The target is phosphinothricin acetyltransferase from Aeromonadales, possibly a single domain of it: MIRKATLDDVASINKIYNHEVINTTVTFDTQPRDESAGIKWFLAHNDSNHPIFVAVIEDLVVGYCSLSPYRFLDAYAQTVEISLYVHKDFRKQGIGRELCRYVLDYAKNRDDIHNIIAVITTDNDKSINLFKSFDFEDGGTIPQTGKKFGKLLSITNLYKII

The starting binder is a nanobody, numbered sequentially along its chain: EVQLVESGGGQVETGGSLRLSCQASGSFDSIKVNAWFRQRPGKEREFVATIRKENGKTTYGSSVKGRFTISRDNAKSTVYLQMNSLKPEDTAVYYCYALIKEDFSWGQGTQVTVSS

Predicted structure:
């Protein structure tokens, strides 16, 4: 089941996100979110153009997808950044695809979202292929923009104009 | 910077009511979201209620919805939590929270004890 997140979901969202922070390069964040950071992150979203959706199986949050501000100048207000995370034990069950489809459909039905941007670690082929399957276009690779685990990392930008 | 001071905690019997207050010092108008959280004995801190300044929208944790009400009083720079139909499982330290742009503040907490 997919539904909008509430503050009760923040601990579960943090657990999913923090696993990736600690163990992977899919986020360039190097510090796990504590409780206060998770609450702040959640409350920076809204029920309109910056939603958070969760996927739930038997009362367990198994993934989430969010739309966040791309940048903070007013001229960017119609541009959002999409983020998608699936709990490590629930991958390869179509959850990520279903979340992405649900959020893209949500955005398409709004009049205040025009461009959706995915910023993805360049070697994350699964994520890149998923977004391309939803007709995201290649917005370019910027090399060596981050550093994590002692390695220089690149980003690939994908975008979808709706 | 905003500092938050909770008050109104105490002991109450099951089925009773209590109103918590959270007074803000500093710029109350800069607060984007006010919230209440609680920490029950032996549990992690959990969400109780939020109120957004921009549109007055409120949200509630599932265990308190229909029994608790959050509100703002701008003239008094105060946020309230009205707690009705109290249960022993509502026993907790209650914390006020404020989101200010890219920063936040927590209050020090006030104890609520609901006796059988």
């Amino acid at each position: 089941m997919i539904r909008k997140a509430t503050l009760d979901d923040v601990a579960s969202i943090n657990k999913i996100y923090n696993h990736e922070v600690i163990n992977t390069t899919v986020t360039f964040d190097t510090q796990p979110r504590d409780e206060s950071a998770g609450i702040k992150w959640f409350l920076a979203h809204n029920d309109s153009n910056h939603p958070i959706f969760v996927a739930v199986i038997e009362d367990l949050v198994v993934g989430y997808c969010s739309l966040s501000p791309y940048r903070f100048l007013d001229a960017y207000a119609q541009t959002v950044e999409i983020s998608l995370y699936v709990h490590k034990d629930f991958r390869k069950q179509g959850i990520g695809r279903e979340l992405c489809r649900y959020v893209l459909d949500y955005a398409k039905n709004r009049d205040d979202i025009h461009n959706i941007i995915a910023v993805i670690t360049t070697d994350n082929d699964k994520s890149i292929n998923l977004f391309k399957s939803f007709d995201f276009e290649d917005g370019g690779t910027i090399p060596q923009t981050g550093k994590k685990f002692g390695k220089l990392l690149s980003i690939t930008n994908l975008y979808k104009i709706i | 910077e905003v500092q938050l001071v909770e008050s109104g905690g105490g002991q109450v019997e099951t089925g009773g009511s209590l109103r918590l207050s959270c007074q803000a010092s500093g710029s109350f108008d800069s607060i984007k979201v006010n919230a209440w959280f609680r920490q029950r004995p032996g549990k992690e801190r959990e969400f109780v209620a939020t109120i957004r300044k921009e549109n007055g929208k409120t949200t509630y944790g599932s265990s308190v919805k229909g029994r608790f009400t959050i509100s703002r009083d701008n003239a008094k720079s105060t946020v309230y939590l009205q707690m009705n139909s109290l249960k022993p499982e509502d026993t907790a330290v209650y914390y006020c929270y404020a989101l200010i742009k890219e920063d936040f503040s927590w209050g020090q907490g006030t104890q609520v004890t609901v006796s059988s």

Every structure and binding outcome here is a computed prediction, and none has been measured.

## R52Y, E102R and D103E

What happens when the binder takes R52Y in CDR2, along with E102R and D103E in CDR3? The modelled interface deteriorates sharply, and the starting design remains the baseline. There, the binder's Arg52 hydrogen-bonds to the backbone of target Leu43 and His45, while the backbone of its Glu102 bonds to target Lys40, which its Asp103 only grazes. The new design cannot be placed reliably on the target, so no single substitution can be blamed.

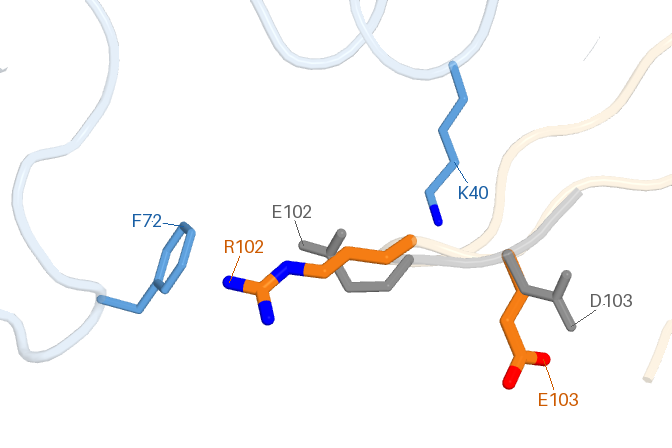
E102R and D103E are overlaid on the baseline pose near target Lys40 and Phe72, with old side chains gray, new ones orange and target residues blue. Only one of the repeated predictions is pictured each time, with dashes for its possible hydrogen bonds; the text follows the consensus of the predictions, so the two can differ.

## K57L and F104V

How does the binder fare with K57L in CDR2 and F104V in CDR3? Computed binding goes down. Leucine cannot keep the salt bridge from binder Lys57 to target Asp47. Binder Phe104 lies against target Ser36 and Lys40, whereas the smaller valine reaches only Lys40. Either loss could matter, despite a new contact between binder Phe47 and target Asp8.

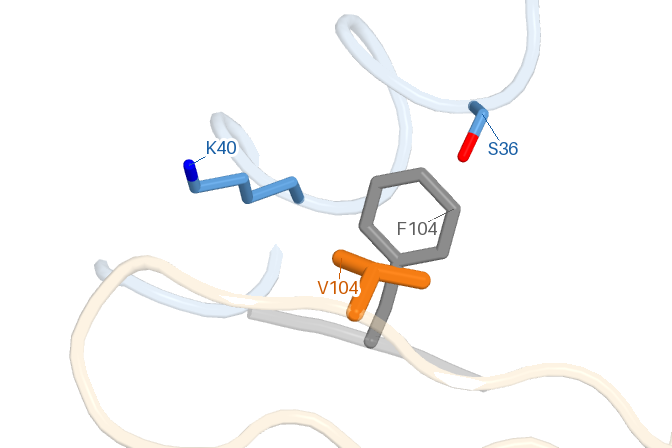
F104V is shown with target Ser36 and Lys40.

## R52P and L99A

What if R52P is paired with L99A in CDR3? Computed binding falls steeply, leaving no dependable model of the complex. Proline cannot donate arginine's hydrogen bonds, and alanine is probably too short to replace binder Leu99 against target Lys40 and Leu43.

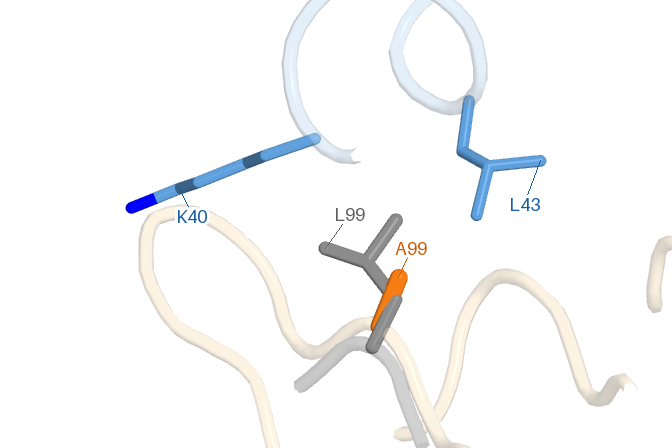
L99A appears beside target Lys40 and Leu43.

## R52S and L99W

How do the same positions respond to R52S and L99W? The modelled interface deteriorates badly, and the binder's placement is uncertain. Serine can hydrogen-bond but lacks arginine's reach, while tryptophan may crowd the target helix carrying Lys40 and Leu43. Their effects cannot be separated.

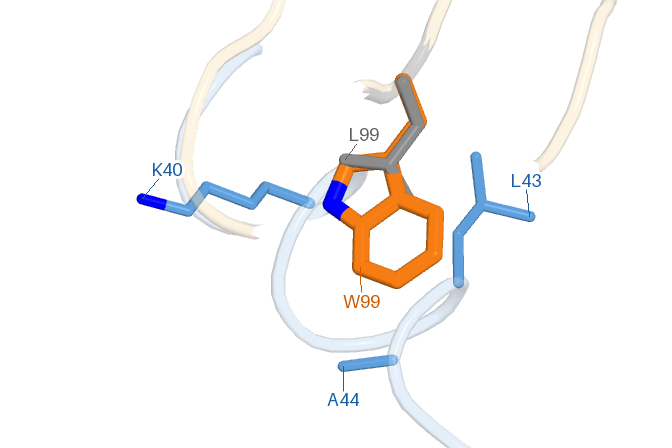
L99W is overlaid on the baseline pose near target Lys40, Leu43 and Ala44.

## R52E, L99H and F104L

Where does combining R52E, L99H and F104L lead? Computed binding goes far down, again without a trustworthy pose. Glutamate reverses the charge at binder position 52 and offers no donor to the target's backbone carbonyls. The other substitutions reshape two hydrophobic side chains that meet target Lys40, so they may contribute too.

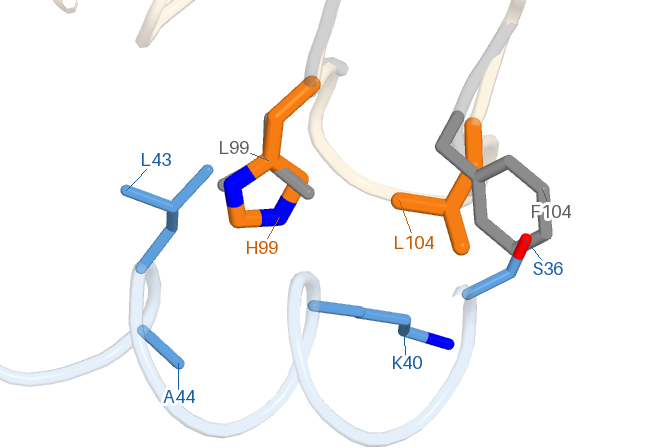
L99H and F104L are overlaid on the baseline pose with target Ser36, Lys40, Leu43 and Ala44.

## Y97W

What does Y97W, at the base of CDR3, do alone? The modelled interface deteriorates greatly. Binder Tyr97 rests against target Ile39 and Leu43, a hydrophobic patch on a helix. The larger indole ring may not fit among its present neighbours, although the predicted complex is too uncertain to show this.

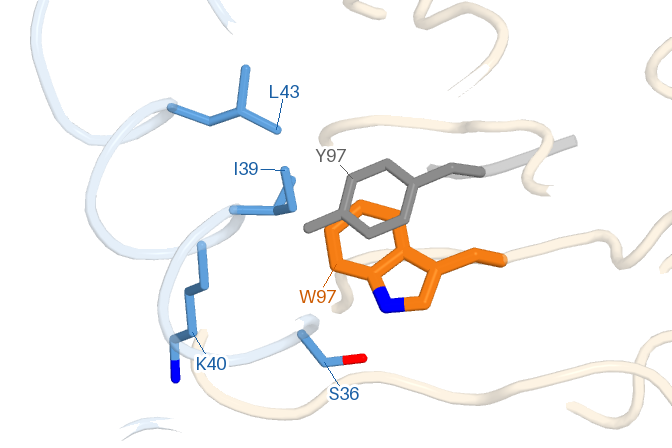
Y97W is shown with target Ser36, Ile39, Lys40 and Leu43.

## K32D, Y97W and F104D

And if Y97W comes with K32D in CDR1 and F104D in CDR3? Computed binding goes up, and this design becomes the baseline. Binder Asp104 forms a salt bridge with target Lys40 in place of phenylalanine's packing. The pose shifts, and binder Trp97 settles against target Lys40 and Leu43. Binder position 32 has no steady contact before or after.

The binder's Phe47, Thr50 and Thr59 gain contacts with target Ile39, Leu43 and Leu7, respectively. Meanwhile, its Arg45 loses both packing and a salt bridge with target Glu35, and its Leu99 leaves target Lys40. Tryptophan's effect evidently depends on its companions, perhaps because removing the ring at 104 makes room.

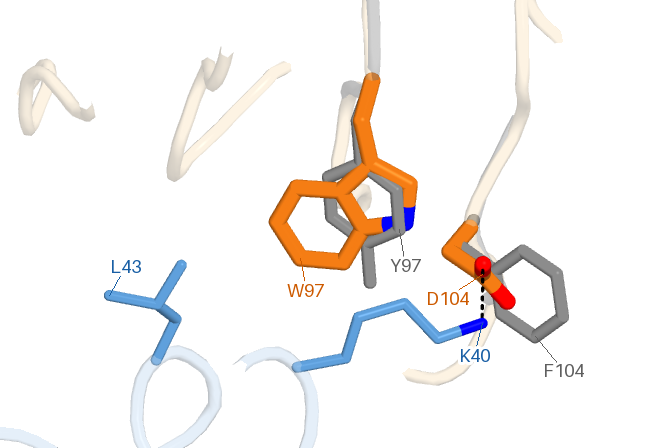
Y97W and F104D appear with target Lys40 and Leu43, the old binder overlaid on the new pose.

## A35I

What comes of enlarging a CDR1 side chain with A35I? Computed binding drops sharply. Isoleucine presses against target Leu43, which alanine only brushes, but the pose moves. The binder's Phe47 loses target Ile39, its Thr50 loses target Leu43, and its Arg52 loses the hydrogen bond to target His45. Gains elsewhere, including a restored salt bridge from binder Arg45 to target Glu35, apparently do not compensate.

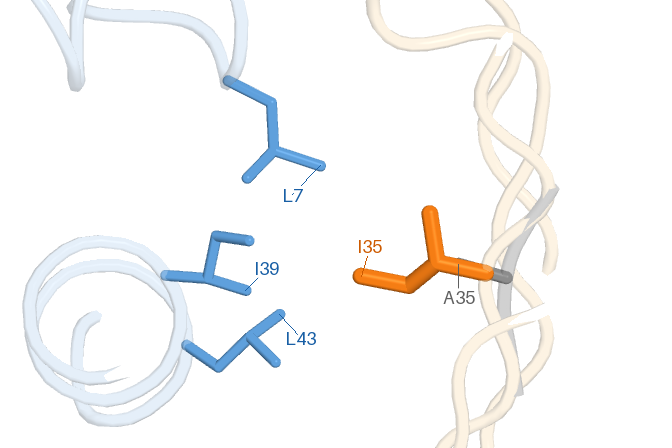
A35I appears with target Leu7, Ile39 and Leu43, the old binder overlaid on the new pose.

## K101L

Does K101L in CDR3 help or hurt? The modelled interface deteriorates. Both lysine and leucine lie against target Phe72, so the contacts do not explain the result. One possibility is that a positive charge is useful near target Asp74.

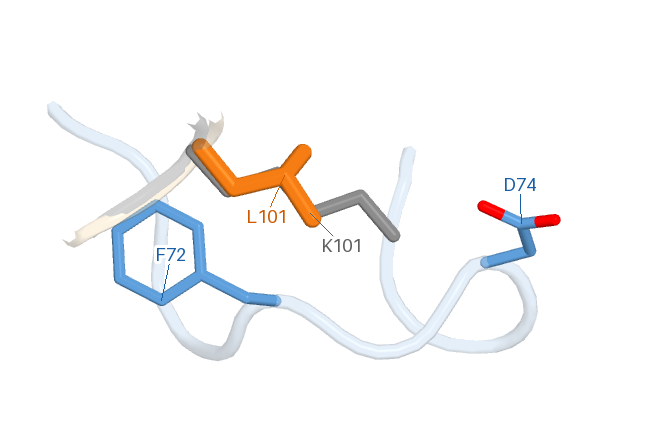
K101L is shown beside target Phe72 and Asp74.

## T50L

How does CDR2 respond to T50L? Computed binding goes down by a wide margin. Leucine keeps threonine's contact with target Leu43 and adds target Leu7, but the binder shifts. Although packing around target Lys40 increases, binder Arg52 loses its hydrogen bonds to the backbone of target Leu43 and His45, and binder Leu99 leaves target Ala44. The extra bulk seems to cost better interactions nearby.

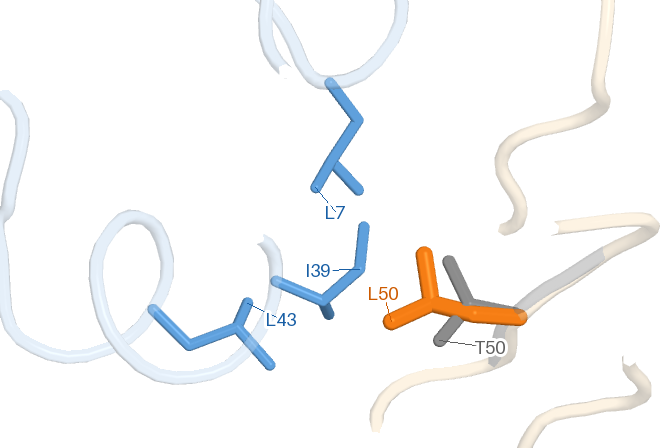
T50L appears with target Leu7, Ile39 and Leu43, the old binder overlaid on the new pose.

## R52G and K101L

What follows when R52G accompanies K101L? The modelled interface deteriorates severely, and no reliable pose emerges. Glycine removes the side chain that bonds to the target backbone and leans on target Asn46. Since K101L alone causes a smaller decline, losing binder Arg52 probably accounts for the further damage.

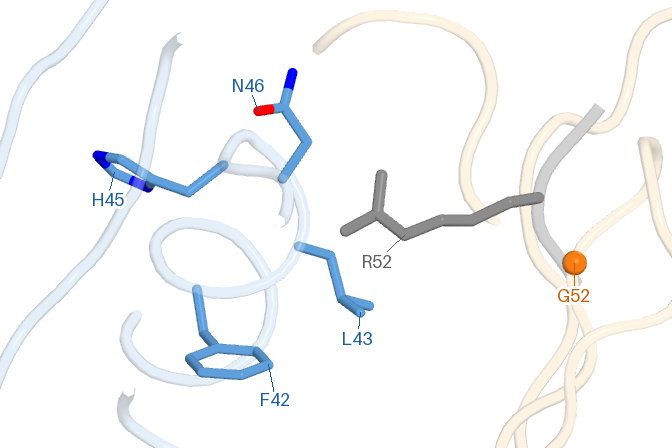
R52G is shown with target Phe42, Leu43, His45 and Asn46.

## V33D and E102D

What is the effect of V33D in CDR1 with E102D in CDR3? Computed binding plunges, and the binder's position becomes unclear. Binder Val33 lightly touches target Leu43, so aspartate there may bury a charge beside a hydrophobic surface. Shortening binder Glu102 could also disturb its contact with target Phe72.

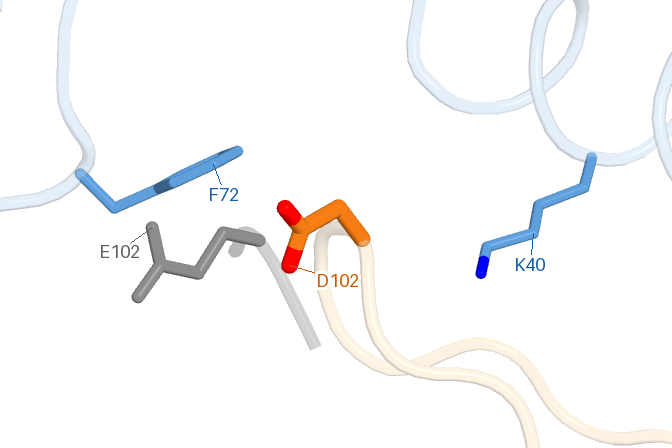
E102D appears near target Lys40 and Phe72.

## E102K

What about reversing that CDR3 charge with E102K? The modelled interface improves, and the substitution joins the baseline. Old and new side chains both rest on target Phe72, so the contacts offer no clear reason. Lysine may suit the neighbourhood of the target's acidic Asp74 better than glutamate does.

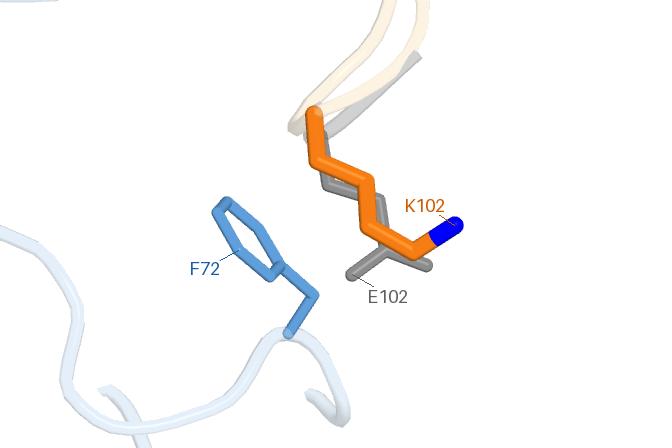
E102K is shown with target Phe72.

## T59M and I100T

Which way do T59M in CDR2 and I100T in CDR3 move the prediction? Computed binding goes up, and both are carried forward. Methionine keeps the contact with target Leu7 and extends to target Phe42, a plausible fit for a long, flexible, nonpolar side chain. Binder Phe37 also gains target Ser36, while binder Lys101 loses its contacts with target Phe72 and its salt bridge to target Asp74. Binder position 100 has no lasting contact either way, but an indirect contribution cannot be excluded.

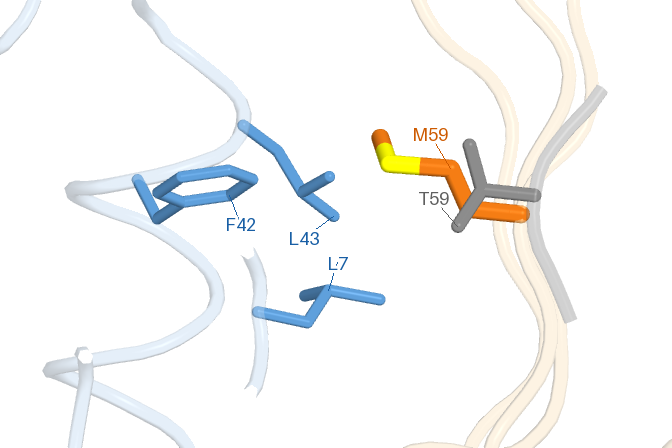
T59M appears with target Leu7, Phe42 and Leu43.

## T50L revisited

How does T50L behave on this updated baseline? Once more, the modelled interface deteriorates sharply. Leucine again reaches target Leu7 and the pose shifts, separating binder Arg52 from the backbone of target His45 and binder Leu99 from target Ala44. New contacts with target Ser36 and Lys40 do not rescue it, nor does parting binder Glu44 from the like-charged target Asp34. The repetition suggests that position 50 has little spare room.

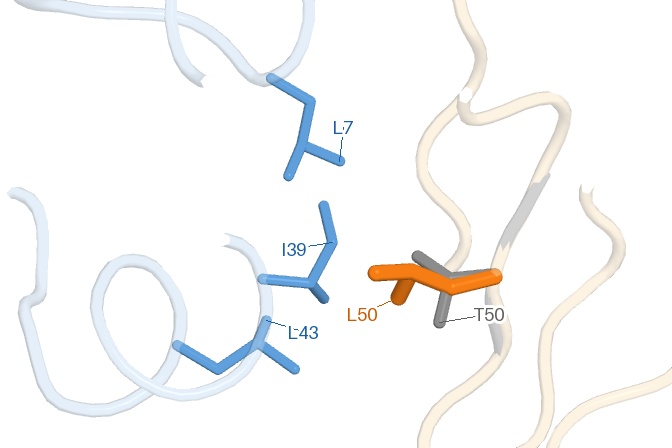
T50L is shown near target Leu7, Ile39 and Leu43, the old binder overlaid on the new pose.

## R52W and D104S

What do R52W and D104S do together? Computed binding goes down steeply. Tryptophan retains hydrogen bonding to the backbone of target Leu43 and His45, and lies against target Phe42 and Leu43 instead of Asn46. Serine gives up the salt bridge to target Lys40, and binder Phe37 loses target Ser36, though other contacts form elsewhere. The missing salt bridge is a plausible cause, but every other design replacing binder Arg52 also fares badly.

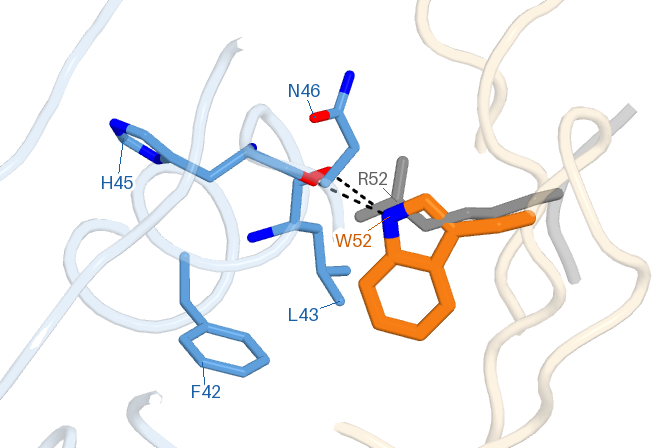
R52W appears with target Phe42, Leu43, His45 and Asn46.

## What the predictions favor

The best design carries K32D, T59M, Y97W, I100T, E102K and F104D, and its confidently modelled interface is far better than the starting one: EVQLVESGGGQVETGGSLRLSCQASGSFDSIDVNAWFRQRPGKEREFVATIRKENGKTMYGSSVKGRFTISRDNAKSTVYLQMNSLKPEDTAVYYCWALTKKDDSWGQGTQVTVSS

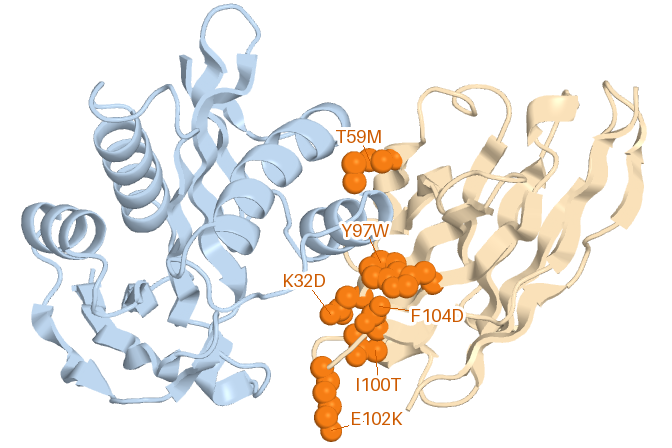
The final complex has the target in pale blue and the binder in pale orange, with side chains that differ from the start as orange spheres.

The predictions favor a binder that covers the target's hydrophobic Leu7, Ile39, Phe42, Leu43 and Ala44 with aromatic or aliphatic side chains, here Phe37, Phe47, Met59, Trp97 and Leu99. Around that patch, they favor binder Arg52 donating hydrogen bonds to the target backbone, binder Lys57 pairing with target Asp47, and binder Lys102 beside target Phe72. Target Lys40 is met by the binder's acidic Asp104 and the rings of its Trp97 and Trp106, with Trp97 favored only alongside K32D and F104D.

The predictions disfavor extra bulk at binder positions 35 and 50, where local contacts grow but the pose shifts and Arg52 loses hydrogen bonding. They also prefer lysine to leucine at binder position 101. Replacing the binder's Arg52, Lys57, Leu99 or Asp104, or putting a charge at its position 33, looks best avoided too, although that evidence comes only from combined substitutions.